Student: Which surface of the target does this binder cover?

Tutor: The target is a glycine transferase from Pseudomonadota, and the 67-residue minibinder covers a patch made largely of loops, with some strand and helix. Nonpolar and aromatic side chains lie there among charged ones.

Student: Here is the target sequence: MKRLAGMQPYFFPYLGYWQLIAAVDYFVLFDEAQYINRGWINRNRILKQGGSWQYIQVPVARHPLDTAIRDVNIAPLPGWKTKIVNQLAHYRTKAPHFGETMELVESLLFGGQEQGISTLNCRIVRALCEALSIRSEIVVSSDCEFDYSTVTESGDYALVHALHMGATEVINPANGIHLLDEEKLKRNGIALSALLPPRLAYPQVAGSFEPSLSIIDVMMFNGLAETSKLLSARTIVPAGQSVEPVGQLDRT

And here is the starting binder: NAELAREARAIMERTGLDDSLSEEERMRLMRELFALRGQIRLNHTDDDEPTEDSRTLRRFFAYIEVD

Backbone model:
Amino acid sequence: MKRLAGMQPYFFPYLGYWQLIAAVDYFVLFDEAQYINRGWINRNRILKQGGSWQYIQVPVARHPLDTAIRDVNIAPLPGWKTKIVNQLAHYRTKAPHFGETMELVESLLFGGQEQGISTLNCRIVRALCEALSIRSEIVVSSDCEFDYSTVTESGDYALVHALHMGATEVINPANGIHLLDEEKLKRNGIALSALLPPRLAYPQVAGSFEPSLSIIDVMMFNGLAETSKLLSARTIVPAGQSVEPVGQLDRT
Amino acid sequence: NAELAREARAIMERTGLDDSLSEEERMRLMRELFALRGQIRLNHTDDDEPTEDSRTLRRFFAYIEVD
């Protein structure tokens, strides 16, 4: 019995993304998806000095709307890596794990010279999986020669991936579960489960908590060992039970 | 369906390229885009030929989270 999930390759994604990777045997980085401007592929959120959040961003080169993520280039603008490092500097006086987290982030940003944003994000995802002790097999969809001739809707990509990889269960974030066709998956012998949004508030700053920030924020306040433990603090339910009846939802 | 897919492409362009949109307006357009996806799905037959706009829309909504 093998489990599969997938997501588009995000830049330093939030805690729930890593919980999804840790919950499955195969994780598909779907770099053949449409690039989404003002999404999570070239940016994410960290704390701003004085509270609230700010974006950290990878500049992307101009491209047509129908460009796949794998074909989007990083703009040749100098200094964007240094700008991200400077945006993180204020964590030094707040975050117990600033030194080790900053060293890791700098290593990830400056340790490669990718032309494409997907290649950058996939390298960071793989490296952080190692740092967080995630053993799931990461595949990049464009490397796998999937046959999309049967795809007629967005949810069919997960079916194609699951059948090709021999998975019998697909786990999807609850916030995207309605994009998948549970009956179609069931007819193909594939169960569908939902990963609920993280409902964690870790110690961040006194008297407040800014939810749904990059994994960088999680590592700043918790360190690698405790961040790895937070991956197990996840809730997976059958797809028909993915909507919580009452309660606060935190996205990290 | 070709007309619906063309409308969906226009919304994708505006939400991605129009920096003047407030977050509230962007979210409204994203909900409209999701509704168009649903209508295209309900109207689909096995004999329909896909357009480039409809393929772009499928790839747009693959493996994402939607509020």

Tutor: Bear in mind that every structure and shift in binding we discuss is computed, not measured.

Student: What happens with L57Y and R59I in the binder's third helix, plus E65A in its tail?

Tutor: Predicted binding is much weaker. Binder Arg59 originally lies against target Ala33 and Gln34, while binder Glu65 hydrogen bonds to target Tyr14. Binder Leu57 has no steady partner. The variant cannot be placed reliably, and no single change can be blamed.

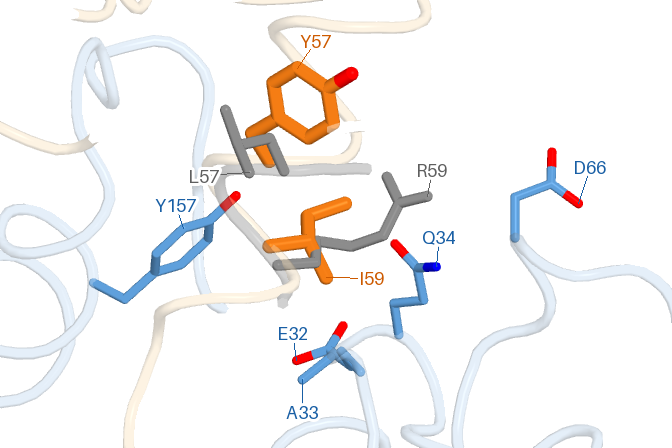
R59I and L57Y near target Ala33, Gln34 and Tyr157, with old side chains gray, new ones orange and target residues blue. In every panel, a dashed line is a polar contact in that particular model; the text follows the consensus of the predictions, so the two can differ.

Student: And Y63T, in the tail?

Tutor: It comes out far behind in the prediction. Binder Tyr63 nestles among target Gly6, Met7, Phe30, Ala158 and His161, hydrogen bonding to the histidine. Threonine is probably too short to fill that pocket, though there is no dependable structure to check.

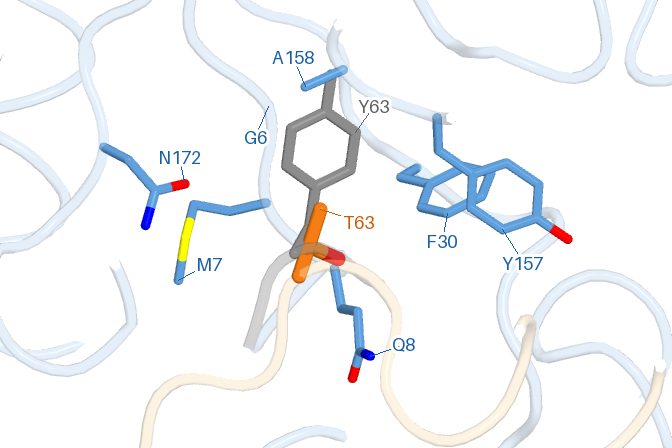
Y63T among target Gly6, Met7, Phe30 and Ala158.

Student: What about V66H, further along?

Tutor: Predicted binding is essentially unchanged. Binder Val66 shares a backbone hydrogen bond with target Asn175, whereas histidine simply rests against it. Hydrogen bonds gained elsewhere may compensate. The starting design remains our baseline, the best so far.

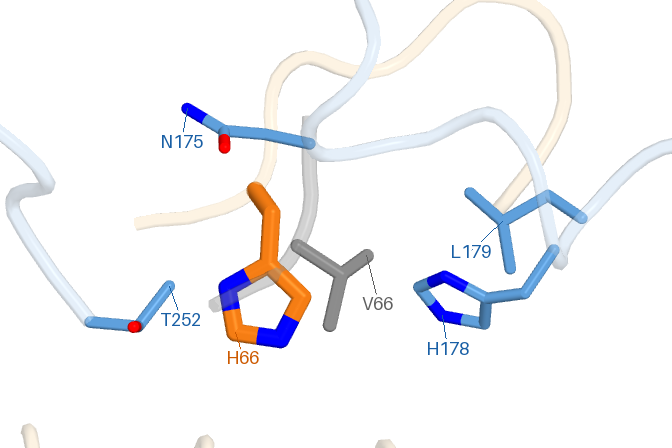
V66H beside target Asn175, His178 and Leu179.

Student: How does F34Y in the second helix fare?

Tutor: It is predicted to stabilize the complex and joins the baseline. The ring keeps its contact with target Leu179 and now also reaches target Val246. Tyrosine plausibly suits this spot by preserving the aromatic surface while extending it with a polar tip.

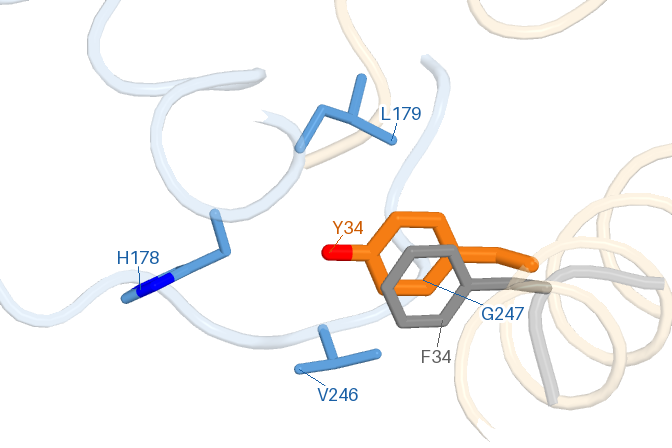
F34Y near target His178, Leu179 and Val246.

Student: What does V66N do on that baseline?

Tutor: The modelled interaction gets weaker. Asparagine still meets target Asn175, but loses valine's backbone bond to it and the contacts with target Leu179 and Leu249. Histidine gives up that bond at no cost on the earlier baseline, so lost nonpolar contact seems the likelier cause.

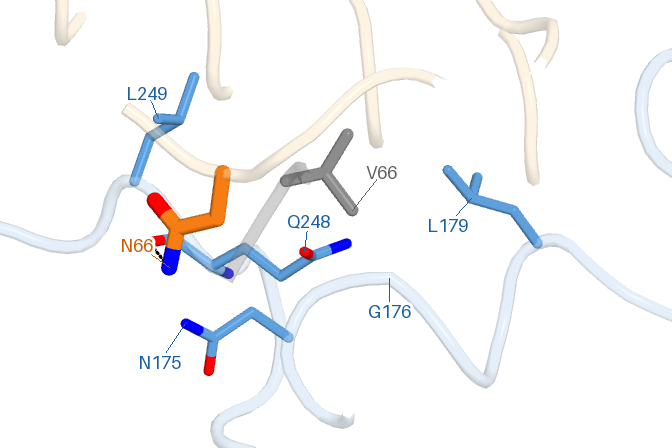
V66N with target Asn175, Leu179 and Leu249.

Student: And R9K in the first helix?

Tutor: Predicted binding is far weaker. Binder Arg9 leans on target Leu65, whereas lysine finds no lasting partner, and binder Met12 loses that leucine too. Both side chains are positive, so arginine's reach or flat end may be what matters.

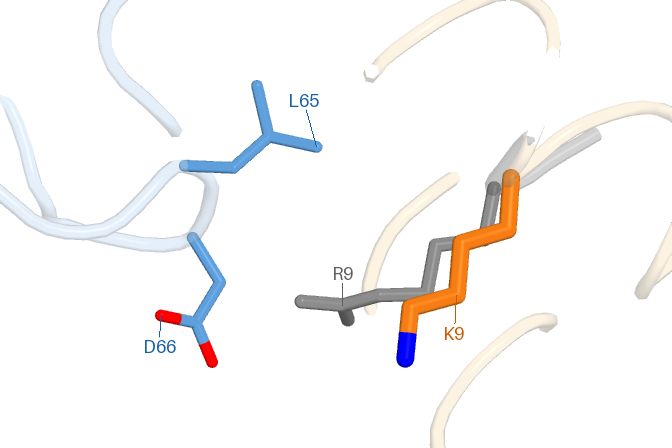
R9K near target Leu65 and Asp66.

Student: What about R26F, F60N and D67E together?

Tutor: They are predicted to destabilize the complex greatly, leaving its arrangement uncertain. In the baseline, binder Arg26 in the second helix hydrogen bonds to the backbone of target Asn37 and Arg38. Binder Phe60 in the third covers target Gln34 and Ile36, and the binder's terminal Asp67 makes a backbone bond with target Gln248. Phenylalanine cannot supply arginine's hydrogen bonds, nor asparagine a nonpolar ring, but the effects cannot be separated.

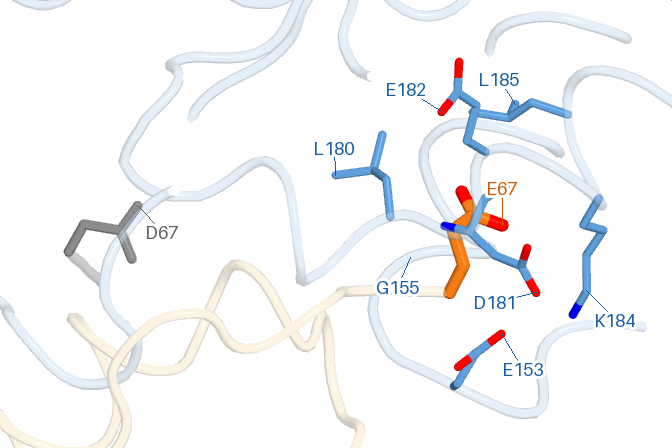
D67E, laid onto the earlier design's pose, near target Glu153, Asp181 and Lys184.

Student: And E13V with R26E and L57F?

Tutor: This variant falls far behind in the prediction, with no trustworthy placement. Beforehand, binder Glu13 contacts target Leu65 and binder Leu57 grazes target Ser154. Glutamate at binder position 26 might seem to suit target Arg38 and Arg43, but it cannot donate arginine's hydrogen bonds to the target backbone. That is only a possible cause, given the accompanying changes.

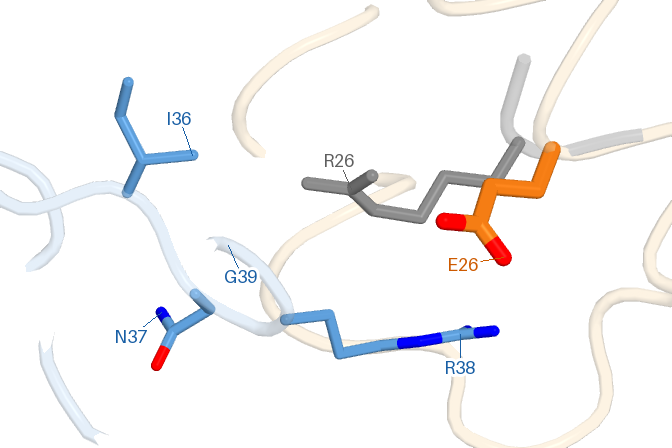
R26E, laid onto the earlier design's pose, beside target Asn37 and Arg38.

Student: How about F61M in the third helix?

Tutor: The modelled interaction gets much weaker. Both side chains touch target Leu179, so the local contacts do not explain it. Binder Arg9 and Met12 lose target Leu65, suggesting that the rigid ring may help position the helices.

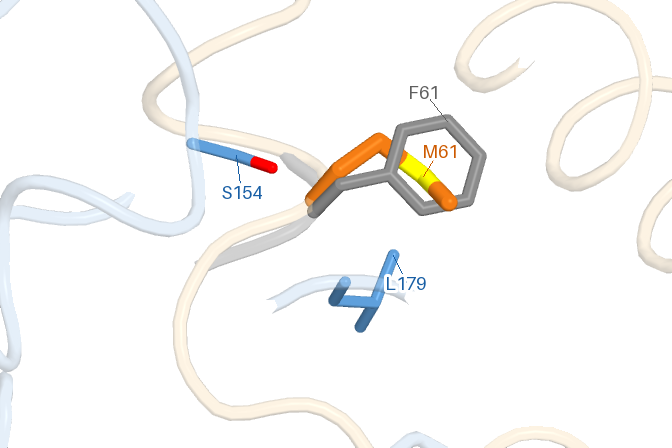
F61M near target Ser154 and Leu179.

Student: What does E13V do alone?

Tutor: It comes out about level in the prediction and is not kept. Valine in this first-helix position only brushes target Leu65, so glutamate's fuller contact seems dispensable. That points toward R26E, L57F or the combination as the trouble in the earlier variant.

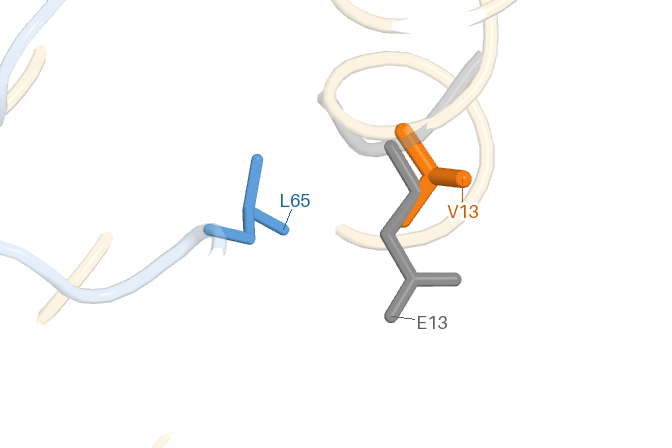
E13V beside target Leu65.

Student: And Y63L, back in the tail?

Tutor: Predicted binding is much weaker. Leucine retains target Gly6, Met7 and Phe30 and the backbone bond to target Gln8, but loses target Ala158 and His161. Taken with threonine, this suggests the pocket needs tyrosine's length, ring or hydroxyl, beyond mere greasiness.

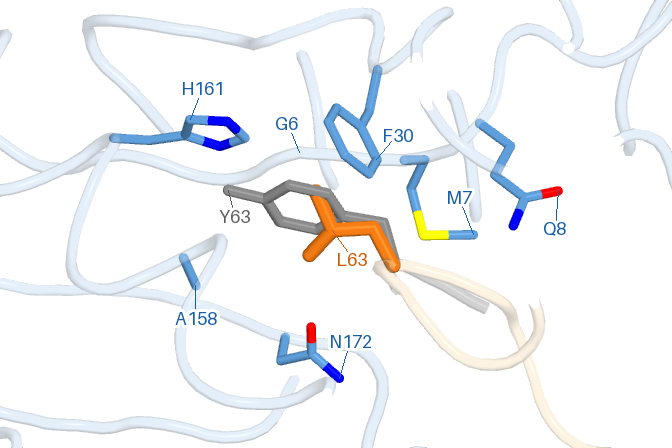
Y63L among target Met7, Phe30, Ala158 and His161.

Student: What about D18I, in the loop after the first helix?

Tutor: It is predicted to destabilize the complex considerably. Binder Asp18 scarcely meets target Arg38, while isoleucine gains a backbone hydrogen bond to it. However, binder Glu23 swaps its salt bridge from target Arg38 to Arg45, and binder Arg26 loses its bond to target Asn37. A branched nonpolar residue may reshape this loop unfavorably.

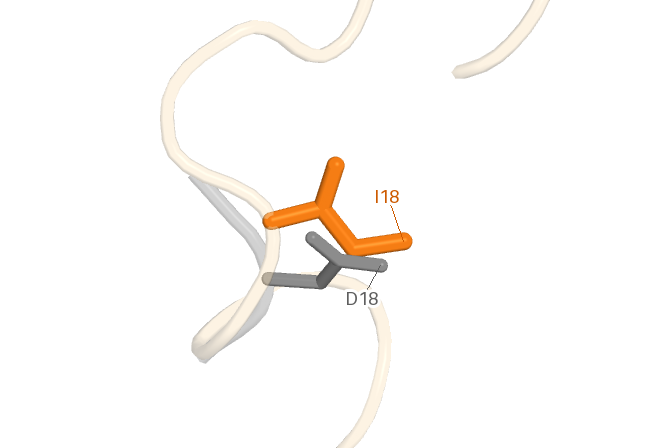
D18I, with the old binder laid onto the new pose and no target residue close enough to draw.

Student: How does R37G in the second helix fare?

Tutor: Predicted binding is much stronger, and this becomes the baseline. Binder Arg37 lies against target Leu179, which glycine hardly reaches. Elsewhere, binder Leu17 takes over target Leu65 from binder Arg9 and Met12, and binder Glu23 gains a hydrogen bond to target Tyr55. Removing a bulky side chain may let the binder settle differently, outweighing glycine's usual cost in a helix.

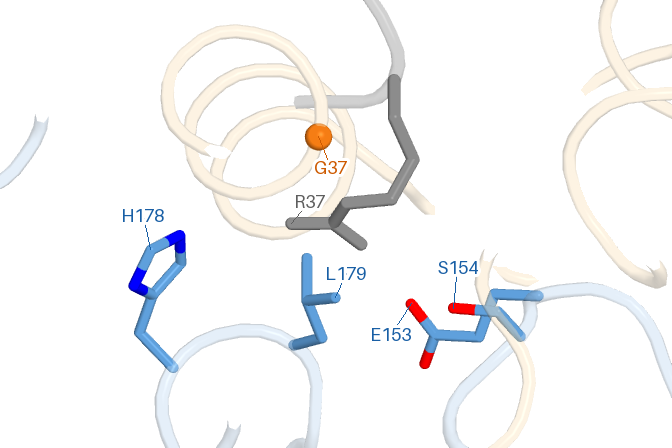
R37G near target Glu153, Ser154 and Leu179.

Student: And G16Q, G38V and T56I, one in each helix?

Tutor: Together they come out ahead in the prediction and are carried forward. Binder Gln16 keeps glycine's backbone bond to target Asn37, adds a side-chain bond to that residue's backbone, and reaches target Ile36 and Leu65. Binder Val38 sits against target His178 and Leu179, which glycine only skims. Binder position 56 stays marginal to target Gln34. Filling gaps probably helps, but no change is isolated.

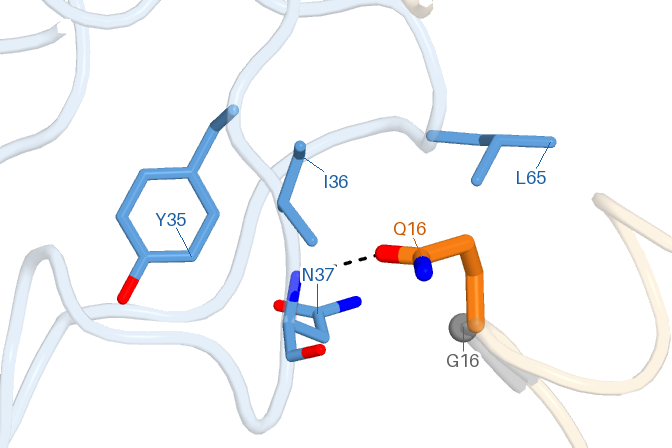
G16Q with target Ile36, Asn37 and Leu65.

Student: What about I64L in the tail?

Tutor: The modelled interaction stays about the same, so the baseline keeps isoleucine. Binder Ile64 contacts target Ile36, while leucine meets target Leu179 instead, apparently an even trade of nonpolar partners.

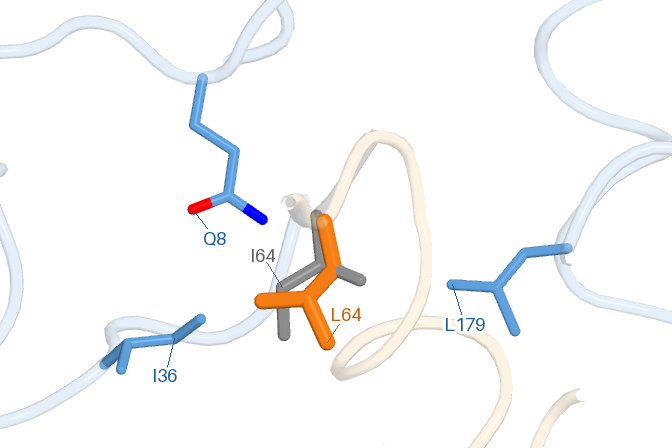
I64L near target Gln8, Ile36 and Leu179.

Student: Which design is best overall?

Tutor: The one carrying F34Y, R37G, G16Q, G38V and T56I, whose predicted binding is much stronger than the start's. Its sequence is: NAELAREARAIMERTQLDDSLSEEERMRLMRELYALGVQIRLNHTDDDEPTEDSRILRRFFAYIEVD

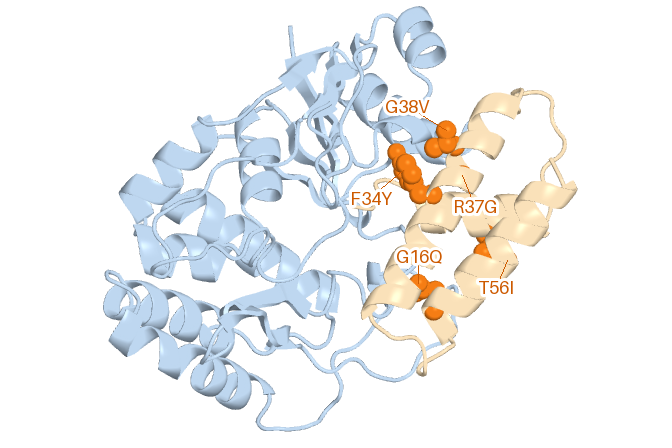
The final complex, with the target pale blue, the binder pale orange and side chains that differ from the start as orange spheres.

Student: So what does this target want from a binder?

Tutor: The predictions favor binder Tyr63 in the pocket by target Phe30 and His161, and aromatic binder Tyr34 and Phe61 around target Leu179. They prefer glycine to arginine at binder position 37, and valine to asparagine at 66. Binder Gln16, Val38 and Ile56 are favored as a group. Binder Arg26 and Glu65 supply hydrogen bonds and Phe60 a nonpolar ring, although their support comes only from combined changes.

The predictions argue against shrinking binder Tyr63, replacing the ring at 61 with methionine, or putting isoleucine at 18. Even lysine for binder Arg9 is costly where that arginine contacts target Leu65. Binder positions 13 and 64 look more forgiving, at least toward the substitutions tried.